# Changing a minibinder against a DUF739 family protein

The binder covers a largely hydrophobic surface of loops and neighbouring helices on a DUF739 family protein from Limosilactobacillus. All structures and changes in binding here come from computation, not experiment.

Target: MVYLIFNYDKLKDRMQQLRYNQVSLAKATNIERVTLNQKINNRIMFKQDEILSIANALDIGSDEIGVYFFTLVVKKR

Starting 70-residue minibinder: SEEEQEEFLRELLELGKAIESGASEKKKDELYEKISKKMREAIAKKMGLDPKLEKIWFYKMAKNVAEELQ

Changes always refer to the binder, and the starting design is the first running best.

## Trial 1: M47R+G48D

Binder Met47, in helix 3, lies against target Met45 and Phe70 and shares a backbone hydrogen bond with target Gln48, which the binder's loop residue Gly48 grazes. Predicted affinity decreases sharply, and no reliable complex emerges. Placing charges beside a hydrophobic patch may be the cause.

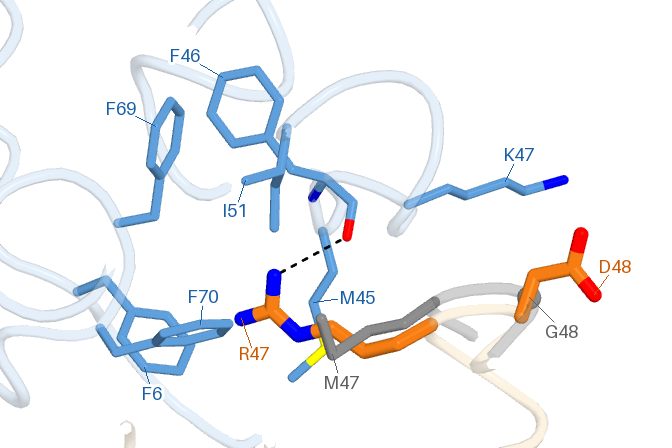
M47R+G48D near target Met45, Phe46 and Phe70, with old side chains gray, new ones orange and target residues blue. Only one of the repeated predictions is pictured each time, with dashes for its possible hydrogen bonds; the text goes by what most predictions agree on, which may be fewer bonds.

## Trial 2: I43F+D50L+V65I

Binder Ile43 (helix 3) touches target Val2 and Leu4, the backbone of Asp50 (loop) hydrogen-bonds to target Gln48, and Val65 (helix 4) meets target Leu72. By the model, this variant is far less likely to bind. Its placement is uncertain, so crowding by the larger side chains is only a guess.

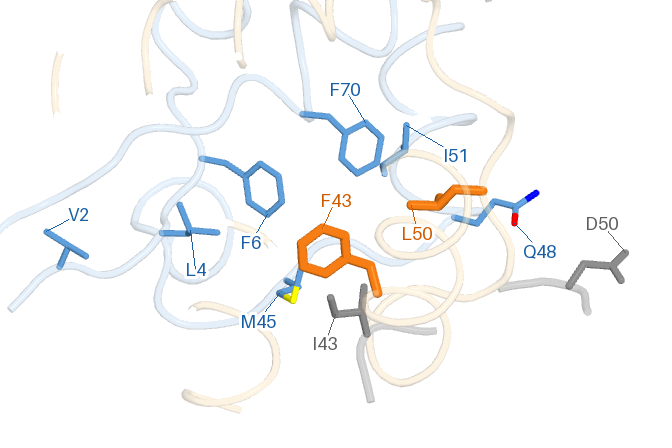
I43F+D50L near target Val2, Leu4 and Gln48.

## Trial 3: K45W+M47N+W57E

In binder helix 3, Lys45 skims target Lys47 and Met47 contacts target Met45 and Phe70. Trp57, in helix 4, covers target Ile51, Leu52 and Phe70 and hydrogen-bonds to target Gln48. A much weaker binder is expected, with no dependable pose. Asparagine and glutamate probably suit this nonpolar surface poorly.

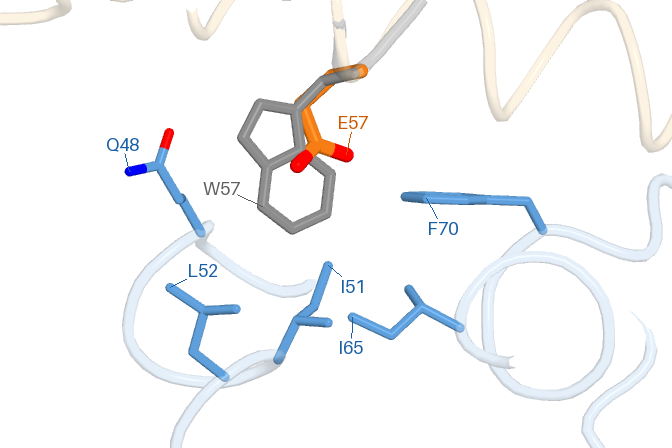
W57E laid onto the earlier pose, near target Gln48, Ile51, Leu52 and Phe70.

## Trial 4: Q5M+K60T+N64S

Binder Gln5 (helix 1), Lys60 and Asn64 (both helix 4) hydrogen-bond to the backbones of target Tyr3, Ser62 and Gly66, respectively. Predicted affinity is about unchanged, and the start remains the running best. The first two bonds disappear, but Met5 spreads over target Val2, Tyr3 and Leu4, and Ser64 adds a bond to the backbone of target Phe70. Gains and losses may cancel.

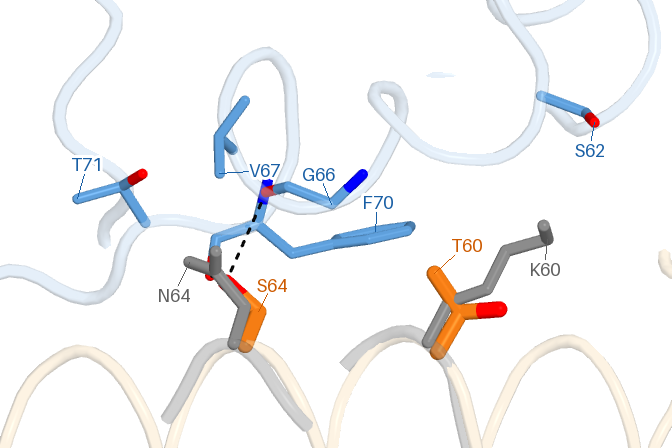
K60T+N64S near target Ser62, Gly66 and Phe70.

## Trial 5: E6K+E68Q

Binder Glu6 (helix 1) has no lasting target contact, while Glu68 (helix 4) rests on target Thr71. Predicted affinity increases, making this the running best. Gln68 also reaches target Leu72 and hydrogen-bonds to its backbone, plausibly because an amide can donate a bond where a carboxylate cannot. Lys6 finds no steady partner, though its charge could contribute.

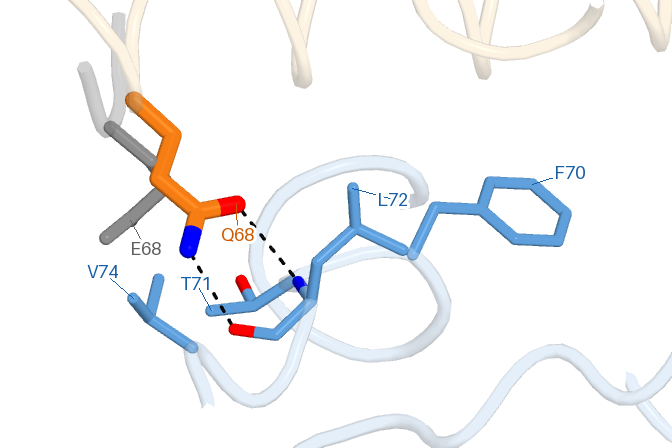
E68Q near target Thr71, Leu72 and Val74.

## Trial 6: F8L+M47R+Q68V

Binder Phe8 (helix 1) touches target Leu4, Met47 meets target Met45 and Phe70, and Gln68 bonds to the backbone of target Leu72. The variant is much less likely to bind, by the model, which cannot place it confidently. Arginine's charge and valine's lack of a hydrogen-bonding side chain are both suspects.

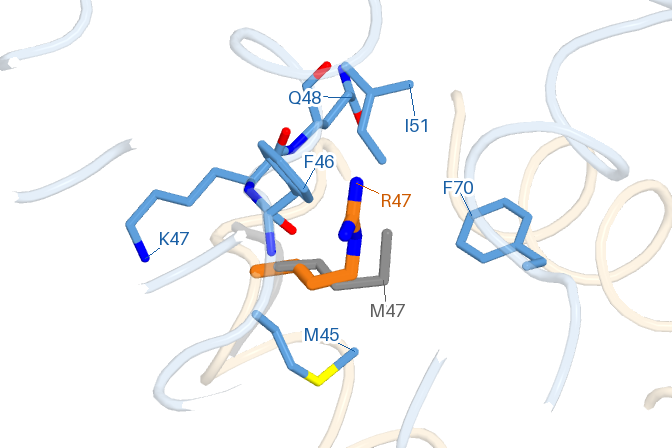
M47R laid onto the earlier pose, near target Met45 and Phe70.

## Trial 7: A42S+W57A+N64S

Binder Ala42 (helix 3) has no steady contact at this stage. Trp57 spans target Gln48, Ile51, Leu52, Ile65 and Phe70, and Asn64 bonds to the target backbone at Gly66, Val67 and Phe70. Predicted affinity decreases greatly, and the pose is unresolved. Removing the large ring may leave a gap that nothing here fills.

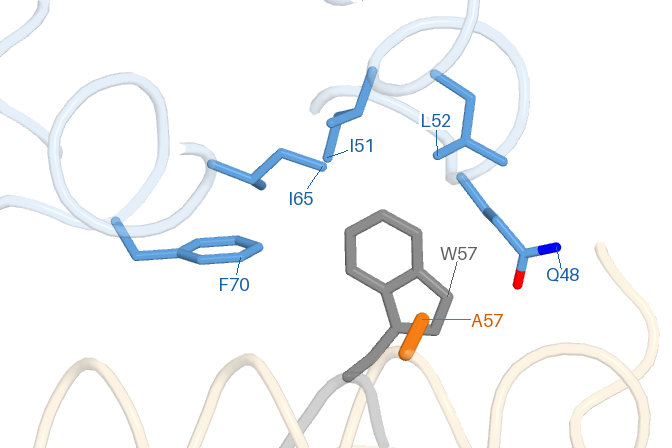
W57A laid onto the earlier pose, near target Ile51, Leu52, Ile65 and Phe70.

## Trial 8: L49V+D50P

Both positions lie in the binder loop between helices 3 and 4. Leu49 brushes target Gln48, to which the Asp50 backbone hydrogen-bonds. This is expected to be a far weaker binder. No trustworthy pose explains why, though proline, which is rigid and lacks a backbone NH, could distort the loop.

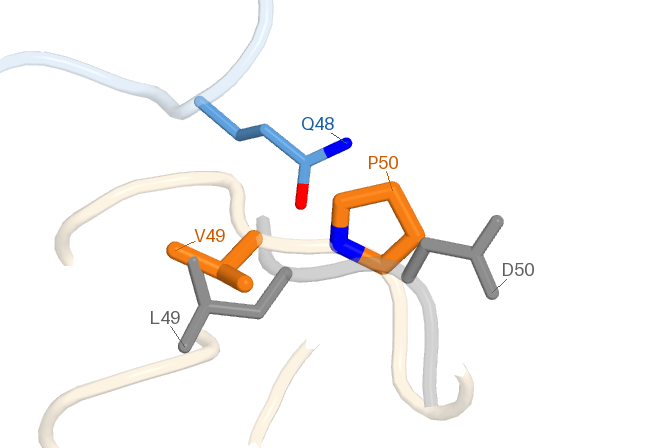
L49V+D50P laid onto the earlier pose, beside target Gln48.

## Trial 9: K46E+L53M+W57A

Binder Lys46 (helix 3) contacts target Met1, Met45 and Lys47. In helix 4, Leu53 scarcely reaches target Gln48, while Trp57 covers the patch around target Ile65 and Phe70. By the model, the variant is more likely to bind, and it becomes the running best.

Ala57 keeps only target Phe70, but Met53 now lies against target Gln48, Ile65 and Phe70. Glu46 loses target Met1, and binder Asp50 gains a hydrogen bond to target Gln48. Flexible methionine seems to take over part of the ring's role, which could explain why W57A fares differently than in trial 7.

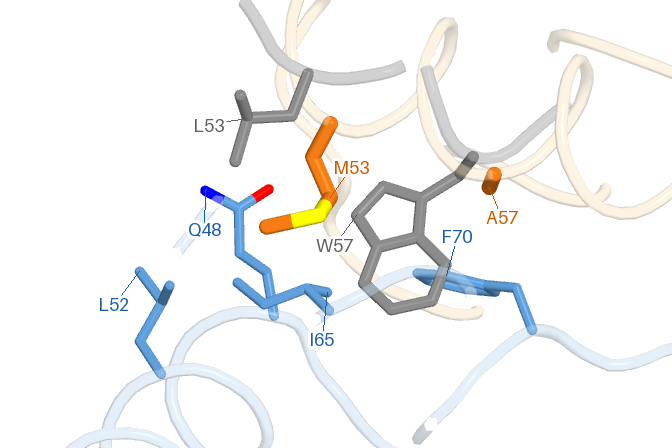
L53M+W57A near target Gln48, Ile65 and Phe70, with the old binder laid onto the new pose.

## Trial 10: M47V+L69W

Binder Met47 sits against target Met45 and Phe70, and Leu69, in the binder's tail, touches target Val74. Predicted affinity decreases steeply. Trp69 additionally reaches target Lys76, but Val47 and binder Met53 both lose target Phe70. Valine keeps the backbone bond to target Gln48, yet appears too short to span the patch.

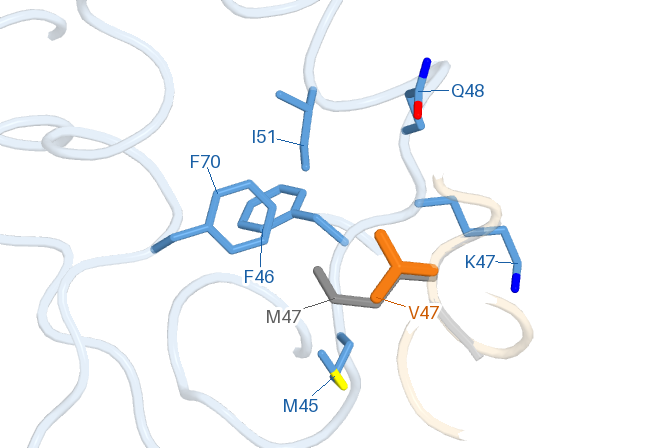
M47V near target Met45, Lys47 and Phe70.

## Trial 11: M53F+K60I+Q68E

Along binder helix 4, Met53 contacts target Gln48, Ile65 and Phe70; Lys60 lies over target Gly66, Val67, Phe70 and Thr71; and Gln68 bonds to the backbones of target Leu72 and Val74. The expected result is a much weaker binder. Phe53 and Glu68 hardly touch the target, and Ile60 retains only target Gly66 and Phe70. The rigid ring may not fit where methionine does, and glutamate cannot donate the amide's hydrogen bonds.

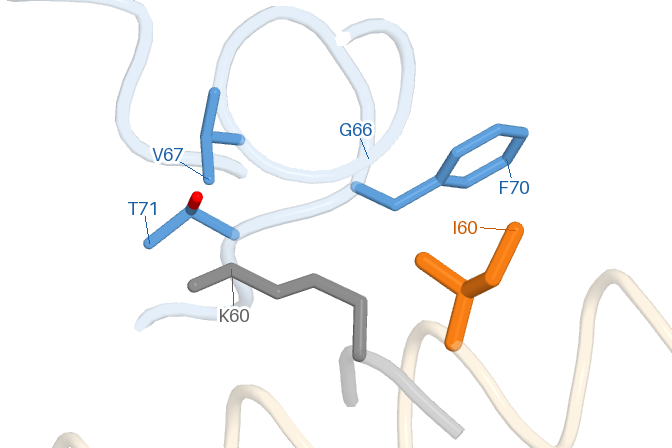
K60I near target Gly66, Val67, Phe70 and Thr71.

## Trial 12: Q5M+K60T+N64S

The changes of trial 4 return on a different background. Binder Gln5 bonds to the backbone of target Tyr3, Lys60 covers target Gly66, Val67, Phe70 and Thr71, and Asn64 now touches target Thr71 and Leu72, bonding to the latter's backbone. A stronger binder is expected, and it becomes the running best.

Met5 meets target Leu4, Thr60 keeps target Gly66 and Phe70, and Ser64 preserves the asparagine's contacts. Binder Met47 also gains target Phe46. The smaller side chains may suit helix 4 now that its contacts have shifted, but no single change can be credited.

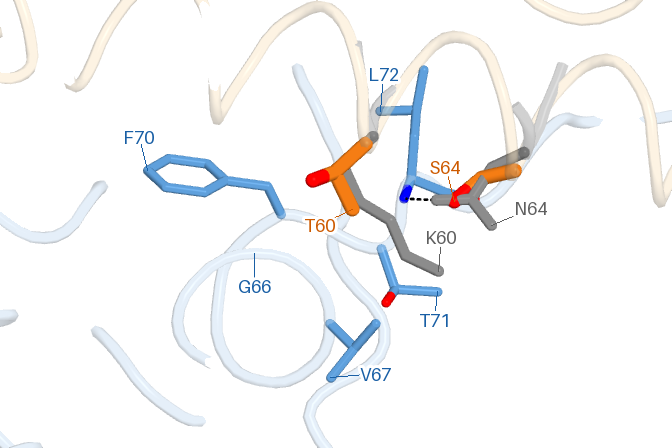
K60T+N64S near target Gly66, Phe70, Thr71 and Leu72.

## Trial 13: M47L+T60I+Q68S

Binder Met47 contacts target Met45, Phe46 and Phe70, Thr60 touches target Gly66 and Phe70, and Gln68 bonds to the target backbone at Leu72 and Val74. Binding is far less likely, by the model. Leu47 loses both phenylalanines, Ile60 loses target Gly66, and Ser68 makes neither bond. Leucine and serine probably lack the reach of the residues they replace.

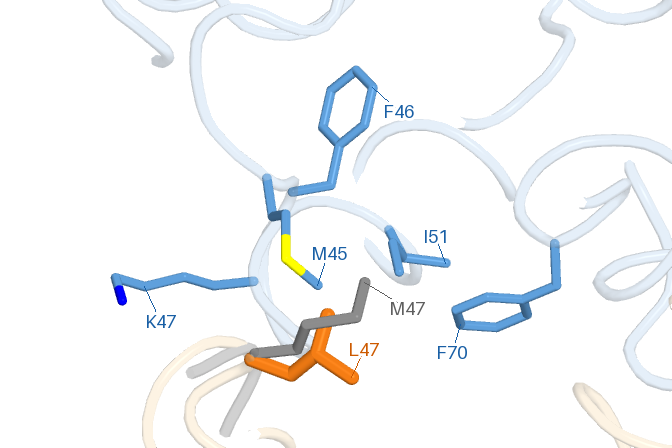
M47L near target Met45, Phe46 and Phe70.

## Trial 14: M47T+I56V+M61L

Binder Met47 bridges target Met45, Phe46 and Phe70. In helix 4, Ile56 grazes target Gly66 and Met61 touches target Leu4, Phe6 and Leu72. Predicted affinity decreases by a wide margin. Thr47 loses target Phe46 and Phe70, and Leu61 loses target Leu4, suggesting that the shorter side chains leave hydrophobic surface uncovered.

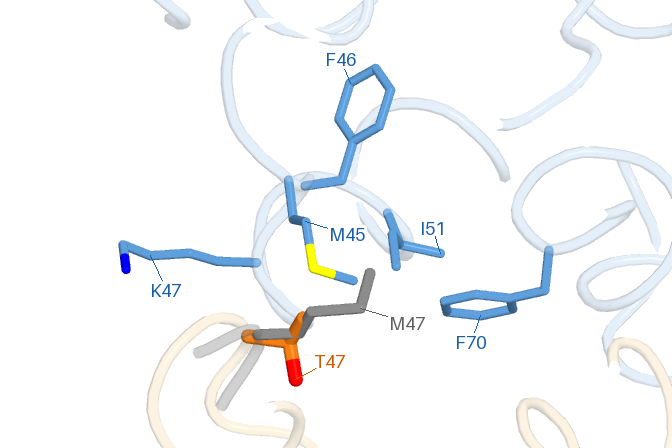
M47T near target Met45, Phe46 and Phe70.

## Trial 15: F8L+M39S+M47V

Binder Phe8 and Met39 (helix 3) only skim target Leu4 and Val2, respectively, while Met47 nestles against target Met45, Phe46 and Phe70. The variant is expected to be a weaker binder. Leu8 stays marginal, Ser39 has no steady contact, and Val47 loses both phenylalanines. As in trial 10, valine's short reach is a likely cause.

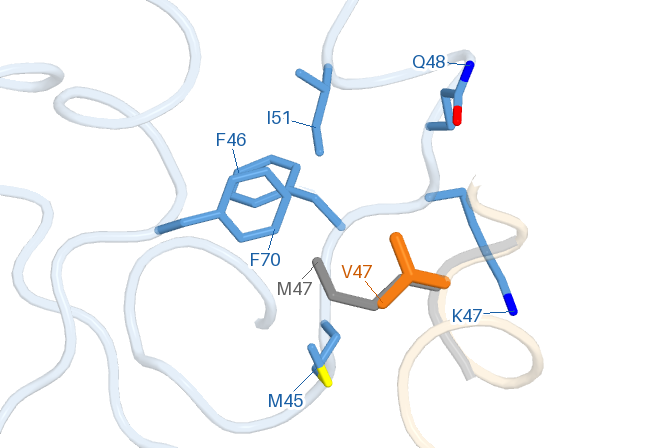
M47V near target Met45, Phe46, Lys47 and Phe70.

## Trial 16: L9Y+L49Y

Binder Leu9 (helix 1) lightly touches target Leu72, and Leu49 (loop) brushes target Gln48 and Phe70. Predicted affinity decreases. Tyr9 engages target Leu72 and Val74, while Tyr49 contacts target Lys47, Gln48, Ile51 and Phe70 and bonds to the backbone of target Phe46. These gains do not explain the outcome. The rings may displace helix 3, since binder Ile43 loses target Leu4 and binder Glu46 loses target Met45 and Lys47.

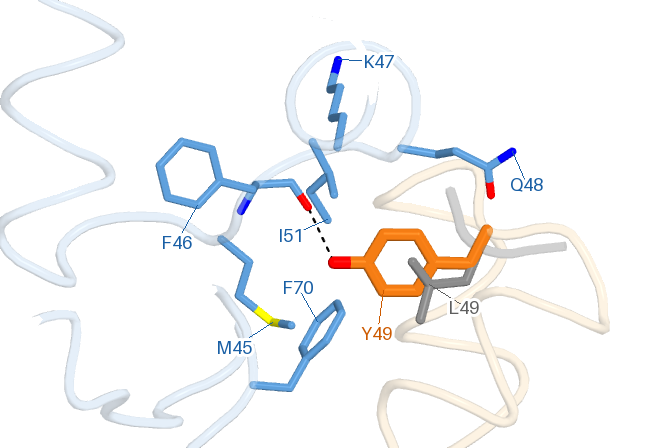
L49Y near target Phe46, Lys47, Gln48, Ile51 and Phe70.

## The final design

The overall best comes from trial 12 and carries Q5M+E6K+K46E+L53M+W57A+K60T+N64S+E68Q. It is expected to be a much stronger binder than the start, and its interface is modelled with confidence.

Final sequence: SEEEMKEFLRELLELGKAIESGASEKKKDELYEKISKKMREAIAKEMGLDPKMEKIAFYTMAKSVAEQLQ

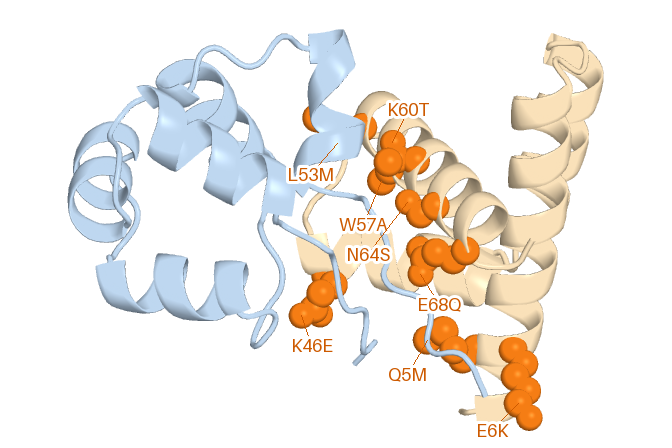
The final complex, with the target pale blue, the binder pale orange and side chains that differ from the start as orange spheres.

## What this target wants from a binder

Every trial combines changes, so preferences at single positions are inferences. The predictions favor long, flexible hydrophobic side chains around target Phe70, supplied by binder Met47 and Met53. Alanine at binder position 57 is favored in the design that also gains Met53. Binder Met5, Ile43 and Met61 cover the nonpolar patch of target Val2, Leu4 and Phe6.

Along the target's C-terminal stretch, the predictions favor neutral polar side chains that hydrogen-bond to its backbone, namely binder Ser64 and Gln68, with binder Val65 and Leu69 against target Val74. Binder Thr60 fits beside target Gly66, and binder Asp50 holds target Gln48 from the loop.

The predictions disfavor every tested combination that replaces binder Met47 or Asp50. They also argue against phenylalanine at 53, against glutamate, valine or serine at 68, and against paired tyrosines at 9 and 49, despite the contacts those rings add.